User: The target is a FIMAH domain-containing protein from Bacillaceae, possibly just one domain of it: MLNLFEGKEVFRDPTFINASYIKTLVEQFEEDGEIVNHGVARSLQAHLDTVVRFEKLEAAKRIVKHLQRFNKLLDKHKKDGLISEDAYNTLKTCTDSLIKKWQKDCNKDLGYQVDVE

The starting binder is an antibody Fv: VH: EVQLLESGGGLVQPGGSLRLSCAASGFTLSKYAMSWVRQAPGKGLEWVSAISAFRDKTYYADSVKGRFTISRDNSKNTLYLQMNSLRAEDTAVYYCVKGGGSKRQLPSSTLESWGRGTTVTVSS VL: QSVLTQPPSVSEAPGQRVTIACSGSSSNSDDREFSWYQQLPGKAPTLLIYYDDKRPSGVSDRFSGSKSGTSASLAISGLQSEDEADYYCAANLNFNKPQVFGGGTKVTVL

Predicted structure:
Amino acid sequence: MLNLFEGKEVFRDPTFINASYIKTLVEQFEEDGEIVNHGVARSLQAHLDTVVRFEKLEAAKRIVKHLQRFNKLLDKHKKDGLISEDAYNTLKTCTDSLIKKWQKDCNKDLGYQVDVE
Amino acid sequence: EVQLLESGGGLVQPGGSLRLSCAASGFTLSKYAMSWVRQAPGKGLEWVSAISAFRDKTYYADSVKGRFTISRDNSKNTLYLQMNSLRAEDTAVYYCVKGGGSKRQLPSSTLESWGRGTTVTVSS
Amino acid sequence: QSVLTQPPSVSEAPGQRVTIACSGSSSNSDDREFSWYQQLPGKAPTLLIYYDDKRPSGVSDRFSGSKSGTSASLAISGLQSEDEADYYCAANLNFNKPQVFGGGTKVTVL
């Protein structure tokens, strides 16, 4: 099983990363005390649940928009001392990768890096 | 049935050391966050230290940081608290506390089950 | 540092309802989660309430927790002599901060 708390364990294959994967990271950070309490973790999980639904619909614009809102929430929680630097950096790295993945779907006219076989 | 049995308390001089042990039964200690909580005579509860369920991250109250070390031996299902440079204000009953389980029942930070305590007295 | 403030004692007649307040310092966050612990005389504490208002299995529904803003409250209805104990609220302040306990409230049944 992968060590999900190592930010360098995020692979070069962006298809591995989805909202459900990020939800497992939130759960693990909560279990390790890097997220202050269950309420903060539950709030982060609720946002990611919304992204999971949008992923099933392949709603790229909604996915990107909601992940950007999620990143703003991460910024606030770091500033307020509610999540650790390690949790912040790891979650942010994963959400940025997921945003890039779905932004390529939005930008079909650019015509490169569309598929990974 | 969850049971937590603390031992290793006693009388010690200021500057001395003690190691507290907490033998756990009825659950796999390594799967849960574990804490030490103390209570000075006639006083309230004070959280001292914790070790996390997933990656054994350790946490300490400012009053003990640098002097106390929490650890566990999963093969013996036992939690430890190494206490160095003891001071009079460390005099207390020390409780071993099992944290909650999965997110489906109790959060890991909840102090679910408590041992009976072991007494540490720091006096000349 | 933030402190959780509880009244030092409360008293009420058997069968009545008693309420214990737990007040935190001002905070920029209302994400505090409260738990409550009962300590019977001469005994170790036991978990009474978690997630602000949830009871673990085996805890009587005479005990109820609530939260309003940065403060929490424990209510004991149908007060009985076996409820005489010290009651502590607790909350986490910060990912690095220890769990903070209130000073405790002694409940006396008249």

Where do they meet?

Model: VH CDR-H2 faces an acidic helix end and loop around target D32 and E34. The VL loops cover target V36 to V40 and a second loop, G81 to S84. Numbering is sequential along each chain, not an antibody scheme. All structures and binding changes here are computed, and none is confirmed by measurement.

User: VH F54 rests on target F5, Q28 and D32, while VH S108 in CDR-H3 grazes target E30 and E31. Is a variant with VH F54Y and S108T a poorer binder than the start?

Model: No, it is predicted to be equivalent. VH Y54 loses target F5 and the backbone hydrogen bond to D32, while VH T108 settles against target E31, perhaps compensating. The start remains the incumbent, the best design so far.

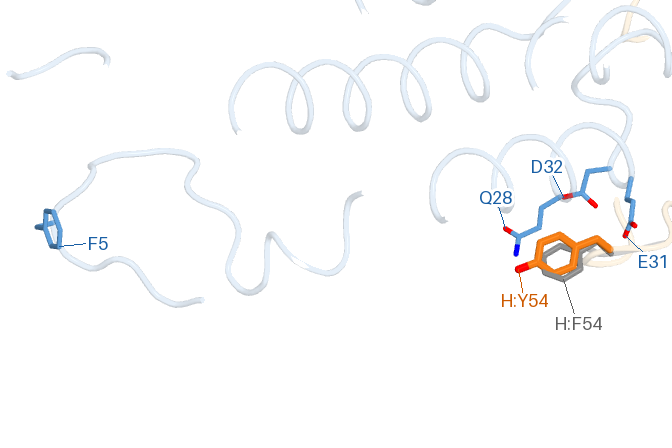
VH F54Y, with the old side chain gray, the new one orange, and target F5, Q28, E31 and D32 blue. The close-ups each come from a single predicted structure, whose polar contacts are dashed; the text follows the consensus of the predictions, so the two can differ.

User: VL F95 in CDR-L3 touches target V36, G81, I83 and S84. Is VL F95L with VH F54Q harmful or helpful?

Model: Harmful, by prediction, so neither swap is kept. No reliable pose emerges. Removing two aromatic rings may cost packing, but neither swap can be singled out.

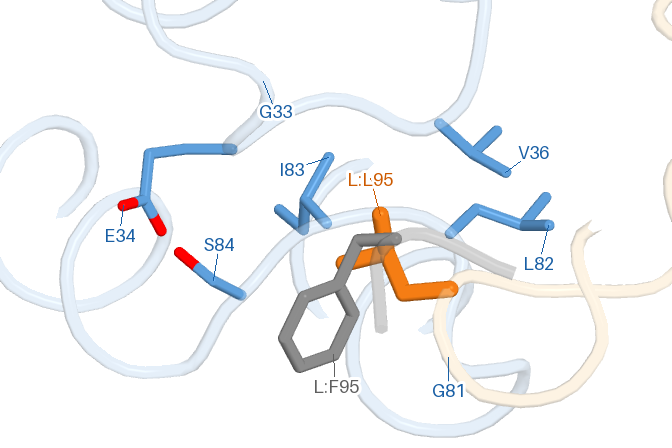
VL F95L beside target V36 and G81 to S84.

User: VH Y59 hydrogen-bonds to the target D32 backbone, and VL L93 brushes target V36 and L82. Is VH Y59F with VL L93V better, worse or the same?

Model: Worse in the model, and the incumbent stays. Phenylalanine lacks the hydroxyl for that bond, a plausible cost, though the variant's placement is too uncertain to tell.

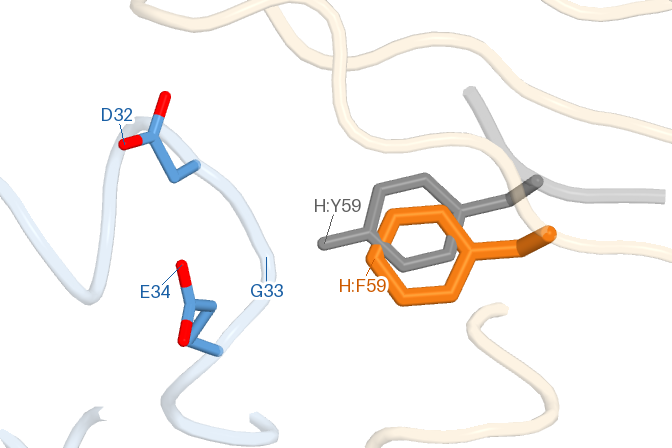
VH Y59F near target D32, G33 and E34.

User: VH R55 lies against target F5 and D32, and VL Y51 in CDR-L2 hydrogen-bonds to target H38. Does VH R55Y with VL Y51F make a poorer binder?

Model: Yes, a poorer one is predicted, and both swaps are dropped. There is no dependable structure, but losing a positive charge beside an acidic patch could matter.

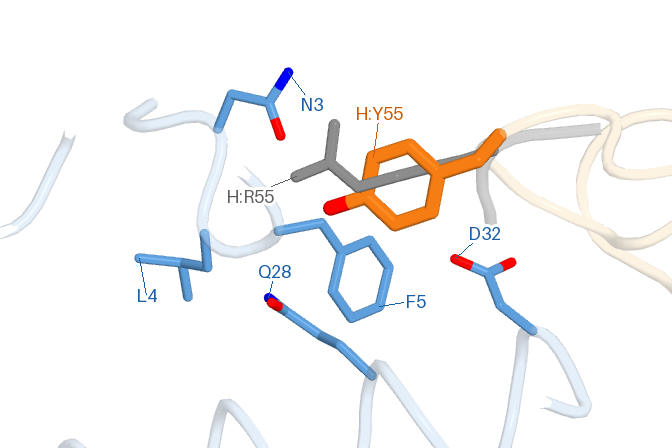
VH R55Y laid onto the earlier pose, near target F5, Q28 and D32.

User: VH Q105 has no lasting target contact, while VL F95 sits on the target's G81 loop. Does VH Q105G with VL F95T hurt or help?

Model: It helps, according to the prediction, and becomes the incumbent. VL T95 keeps the backbone-to-backbone hydrogen bond with target G81 and adds contact with E34 and I35, although VL N94 loses its bond to target G81. Threonine may fit well between the two target loops, or glycine may relax CDR-H3.

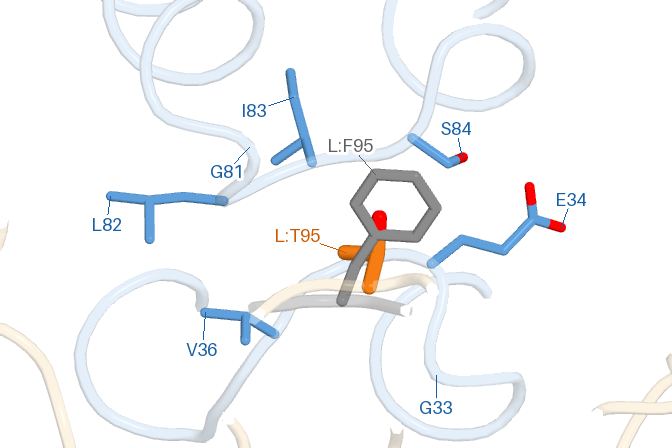
VL F95T among target E34, V36, G81 and I83.

User: VL D31 in CDR-L1 touches target V40 and L82 and bonds through its backbone to N37. How does VL D31V, with T95M at that two-loop contact, compare with the incumbent?

Model: It is predicted to bind worse and is set aside. No trustworthy pose shows whether the lost charge or the longer methionine is responsible.

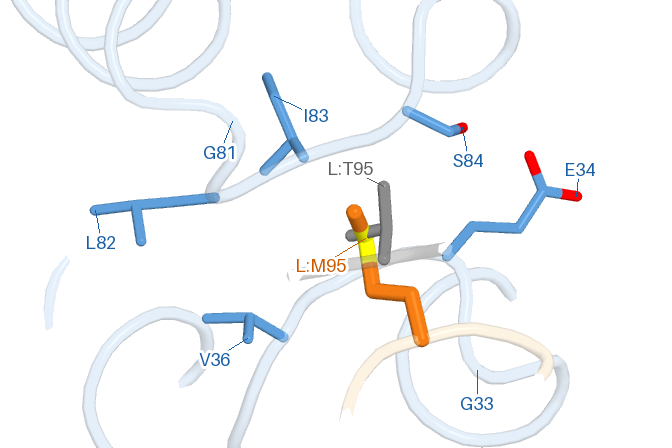
VL T95M beside target E34, V36 and G81 to S84.

User: VH F54 now touches target Q28 and D32. VL E33 hydrogen-bonds to the backbone of target H38 and G39. Is VH F54L with VL E33D a poorer binder?

Model: Yes, poorer as modelled, so the incumbent holds. VH L54 keeps the ring's contacts and adds target E31, but VL D33 retains only the bond to target H38. Aspartate's shorter reach may suit this helix start less well.

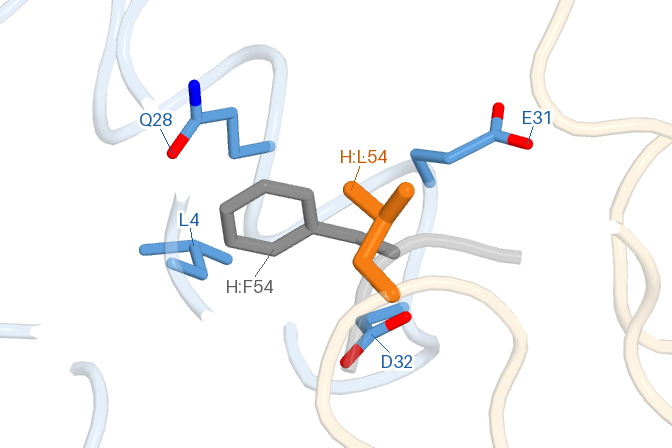
VH F54L near target Q28, E31 and D32.

User: VL T95 touches target E34 to V36, I83 and S84. Is VL T95I harmful or helpful alongside VH F54I, next to target Q28 and D32?

Model: Neither, the prediction suggests, and nothing is carried forward. Both isoleucines preserve the old contacts, which may explain the tie. At target D32, VH A53 gains a hydrogen bond and VH Y59 loses one.

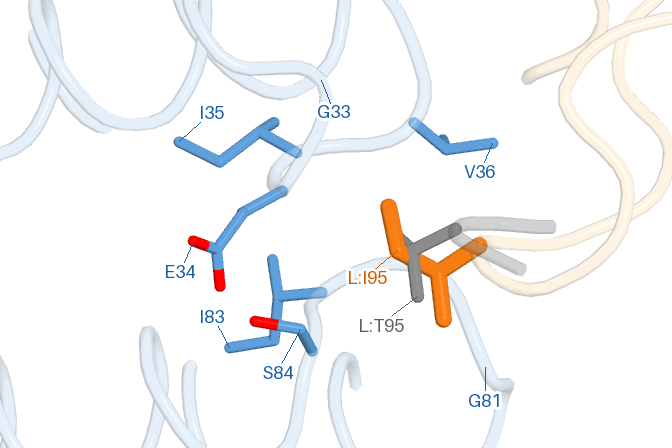
VL T95I among target E34, I35, V36 and I83.

User: VH S52 hydrogen-bonds to target D32, and VL D31 meets target N37, V40 and L82. Is VH S52R with VL D31Q better, worse or the same?

Model: Worse, as computed, so it is discarded. VH R52 touches target D32 and G33 without forming a salt bridge, and the hydrogen bonds from VH 52, 55 and 59 to target D32 all disappear. Arginine may be too bulky here despite its complementary charge. VL Q31 also loses target V40.

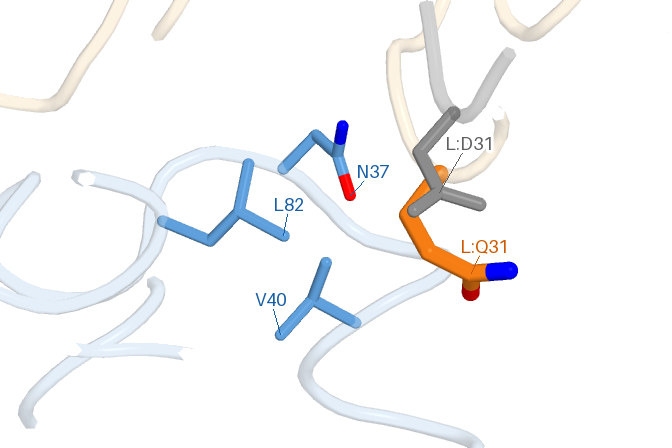
VL D31Q beside target N37, V40 and L82.

User: VL Y51 leans on target H38, and VL T95 spans both target loops. Does VL Y51S with T95F bind more poorly?

Model: No, predicted binding is equivalent, and the incumbent stays. VL S51 has no steady partner, while VL F95 spreads over target G33 to V36 and G81 to S84. Wider packing may offset lost hydrogen bonds to target D32 and H38. Threonine does not seem essential here.

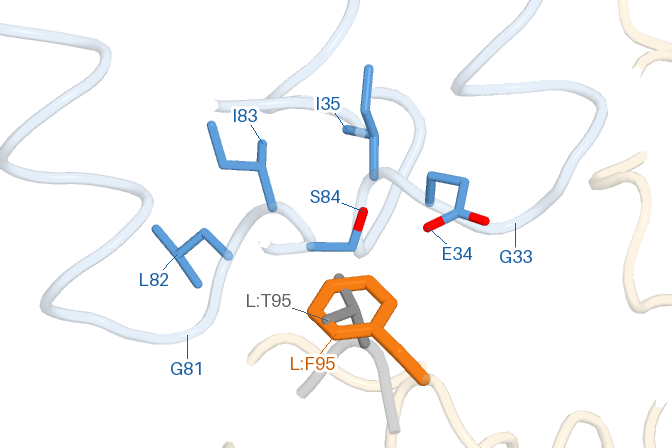
VL T95F against target G33 to I35 and G81 to S84.

User: In CDR-H3, VH P107 makes no stable contact and VH S108 now hydrogen-bonds to the target E30 backbone. Are VH P107G and S108Y harmful or helpful?

Model: Helpful in the model, making this the incumbent. VH G107 grazes target E30, VH Y108 lies on target G33, and VL N92 gains a hydrogen bond to target N37. A more flexible loop may let the ring cover the backbone exposed at target G33, but the two swaps are not separated.

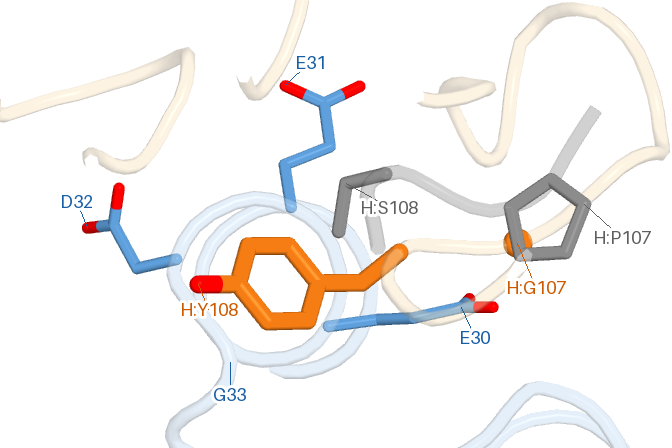
VH P107G and S108Y beside target E30 to G33.

User: VL D31 now forms a salt bridge with target K76, touches H77 and L82, and sits near D80. VH K103 only skims target E27 and E31. Is VH K103G with VL D31Y better, worse or the same?

Model: Far worse by prediction, and neither is kept. No credible pose is available, but both swaps remove a charge that faces an opposite one on the target, a likely cost.

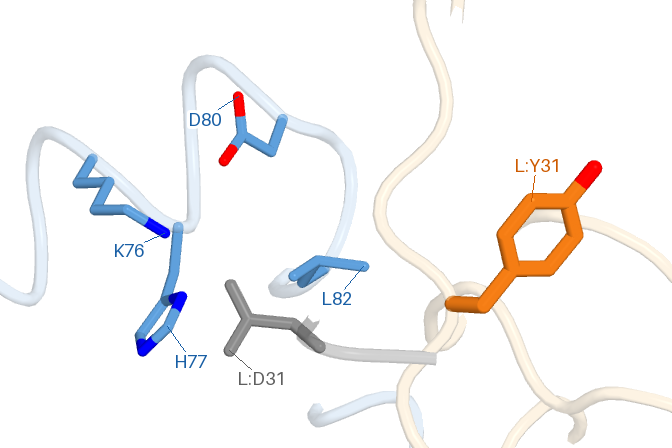
VL D31Y laid onto the earlier pose, near target K76, H77, D80 and L82.

User: VH K57 makes a salt bridge with target E34, and VL Y51 touches target H38. Is VH K57Y with VL Y51H a poorer binder?

Model: Yes, it is predicted to be much poorer, so the incumbent stands. VH Y57 touches target D32 and E34, and VL H51 still meets target H38. The missing salt bridge is the likeliest cause, though VL N92 also loses its hold on target N37.

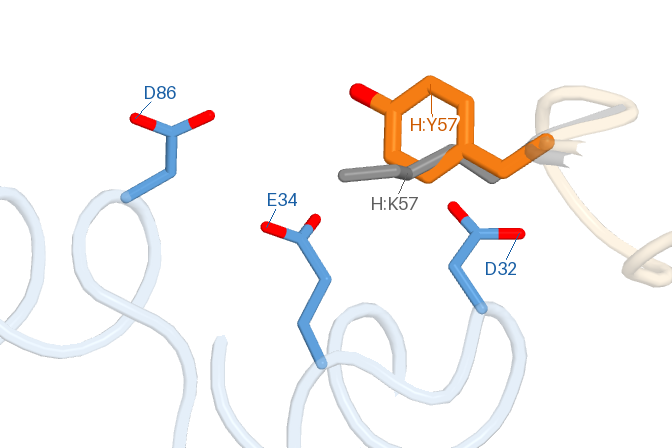
VH K57Y near target D32, E34 and D86.

User: VH Y108 covers target G33, and VL E33 engages target N37 to G39. Does VH Y108V with VL E33R hurt or help?

Model: Neither, as modelled, and the incumbent is unchanged. The pose shifts, leaving VL R33 just brushing target E30 and H38. VH V108 bonds backbone to backbone with target E31, and VL D31 picks up the target G39 backbone. This rearrangement may absorb the charge reversal.

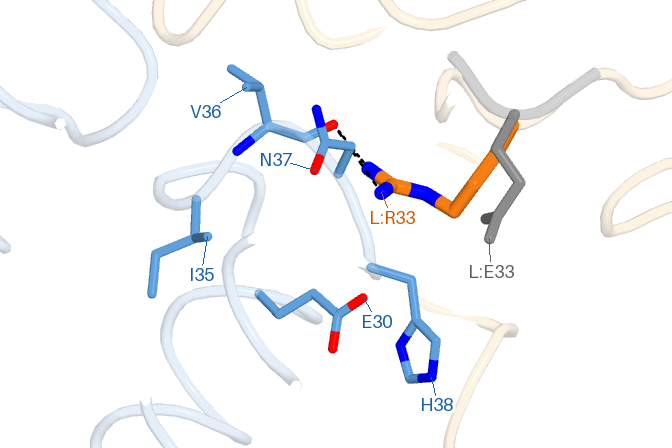
VL E33R near target E30, N37 and H38, with the old binder laid onto the new pose.

User: VH S109 lightly touches target V36. How does VH S109H fare with VL E33D, which shortens the side chain bonded to target H38 and G39?

Model: Predicted binding is far worse, so both are dropped. VH H109 hydrogen-bonds to the target V36 backbone, and VL D33 keeps both bonds. Some packing against target H38 and L82 goes, but the contacts do not explain so large a fall.

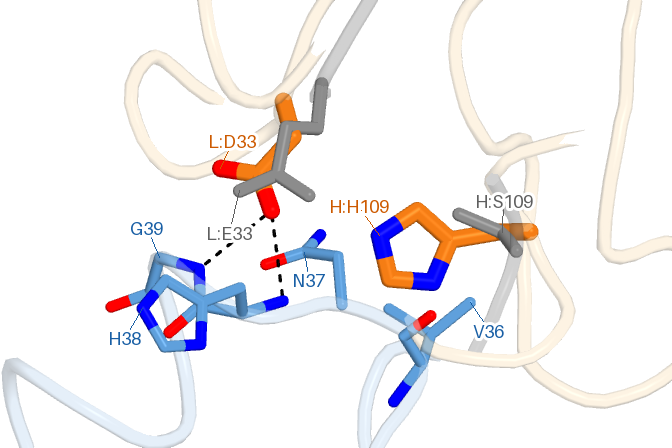
VL E33D and VH S109H beside target V36 to G39.

User: VH F54 contacts target F5, Q28 and D32, and VL Y51 rests on target H38. Is VH F54E with VL Y51S a poorer binder?

Model: No, it is predicted to be better and becomes the incumbent. The new side chains do not explain it: VH E54 sits near the like charge of target E31, and VL S51 has no steady contact. Elsewhere, VH R55 gains a salt bridge to target E31, and VL R32 reaches target L82 and the D80 backbone. These gains may outweigh the hydrogen bonds that VH S52 and R55 lose to target D32.

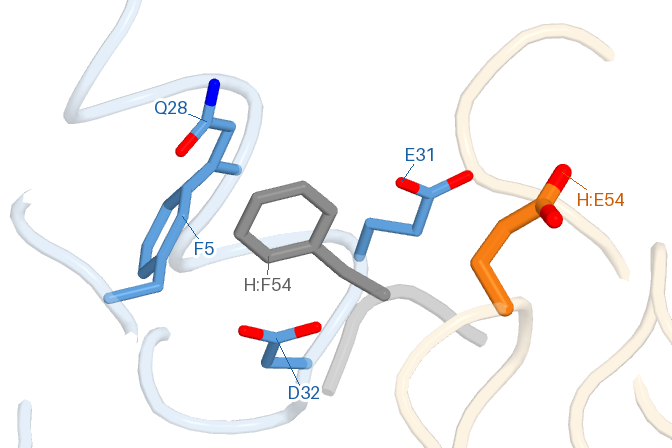
VH F54E near target F5, Q28, E31 and D32.

User: Which design is best overall?

Model: The one carrying VH F54E, Q105G, P107G and S108Y with VL Y51S and F95T. It is predicted to bind far better than the start, with moderate confidence in its interface: VH: EVQLLESGGGLVQPGGSLRLSCAASGFTLSKYAMSWVRQAPGKGLEWVSAISAERDKTYYADSVKGRFTISRDNSKNTLYLQMNSLRAEDTAVYYCVKGGGSKRGLGYSTLESWGRGTTVTVSS VL: QSVLTQPPSVSEAPGQRVTIACSGSSSNSDDREFSWYQQLPGKAPTLLIYSDDKRPSGVSDRFSGSKSGTSASLAISGLQSEDEADYYCAANLNTNKPQVFGGGTKVTVL

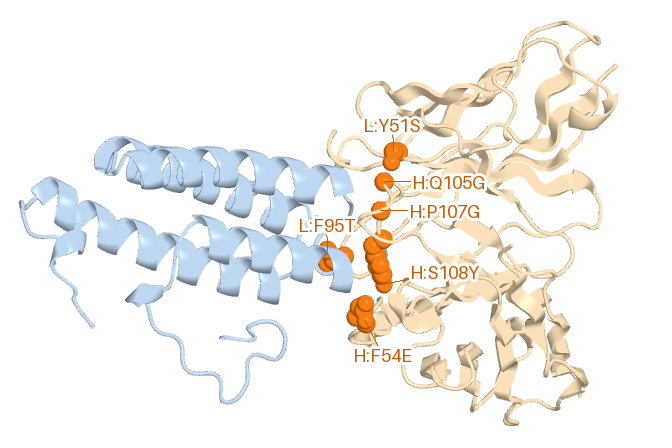
The final complex, with the target pale blue, the binder pale orange and side chains that differ from the start as orange spheres.

User: What does this target want from a binder?

Model: The swaps all come in pairs, so lessons about single positions are inferences. The predictions favor positive side chains along the acidic stretch: VH R55 at target E31 and D32, VH K57 at target E34, and VH K103 at target E27. Nearby, they favor a small VH S52 and the hydroxyl of VH Y59. Across the site, VL D31 pairs with target K76, VL E33 reaches the target G39 backbone, and VL N92 bonds to target N37.

VL 95 packs between the two target loops, where threonine, isoleucine and phenylalanine all appear workable. Glycines at VH 105 and 107 and tyrosine at VH 108 accompany predicted gains, and neither VH 54 nor VL 51 needs a ring.

The predictions argue against trading VH R55 or K57 for tyrosine, crowding VH 52, replacing VL D31 with a neutral residue, or shortening VL E33 to aspartate.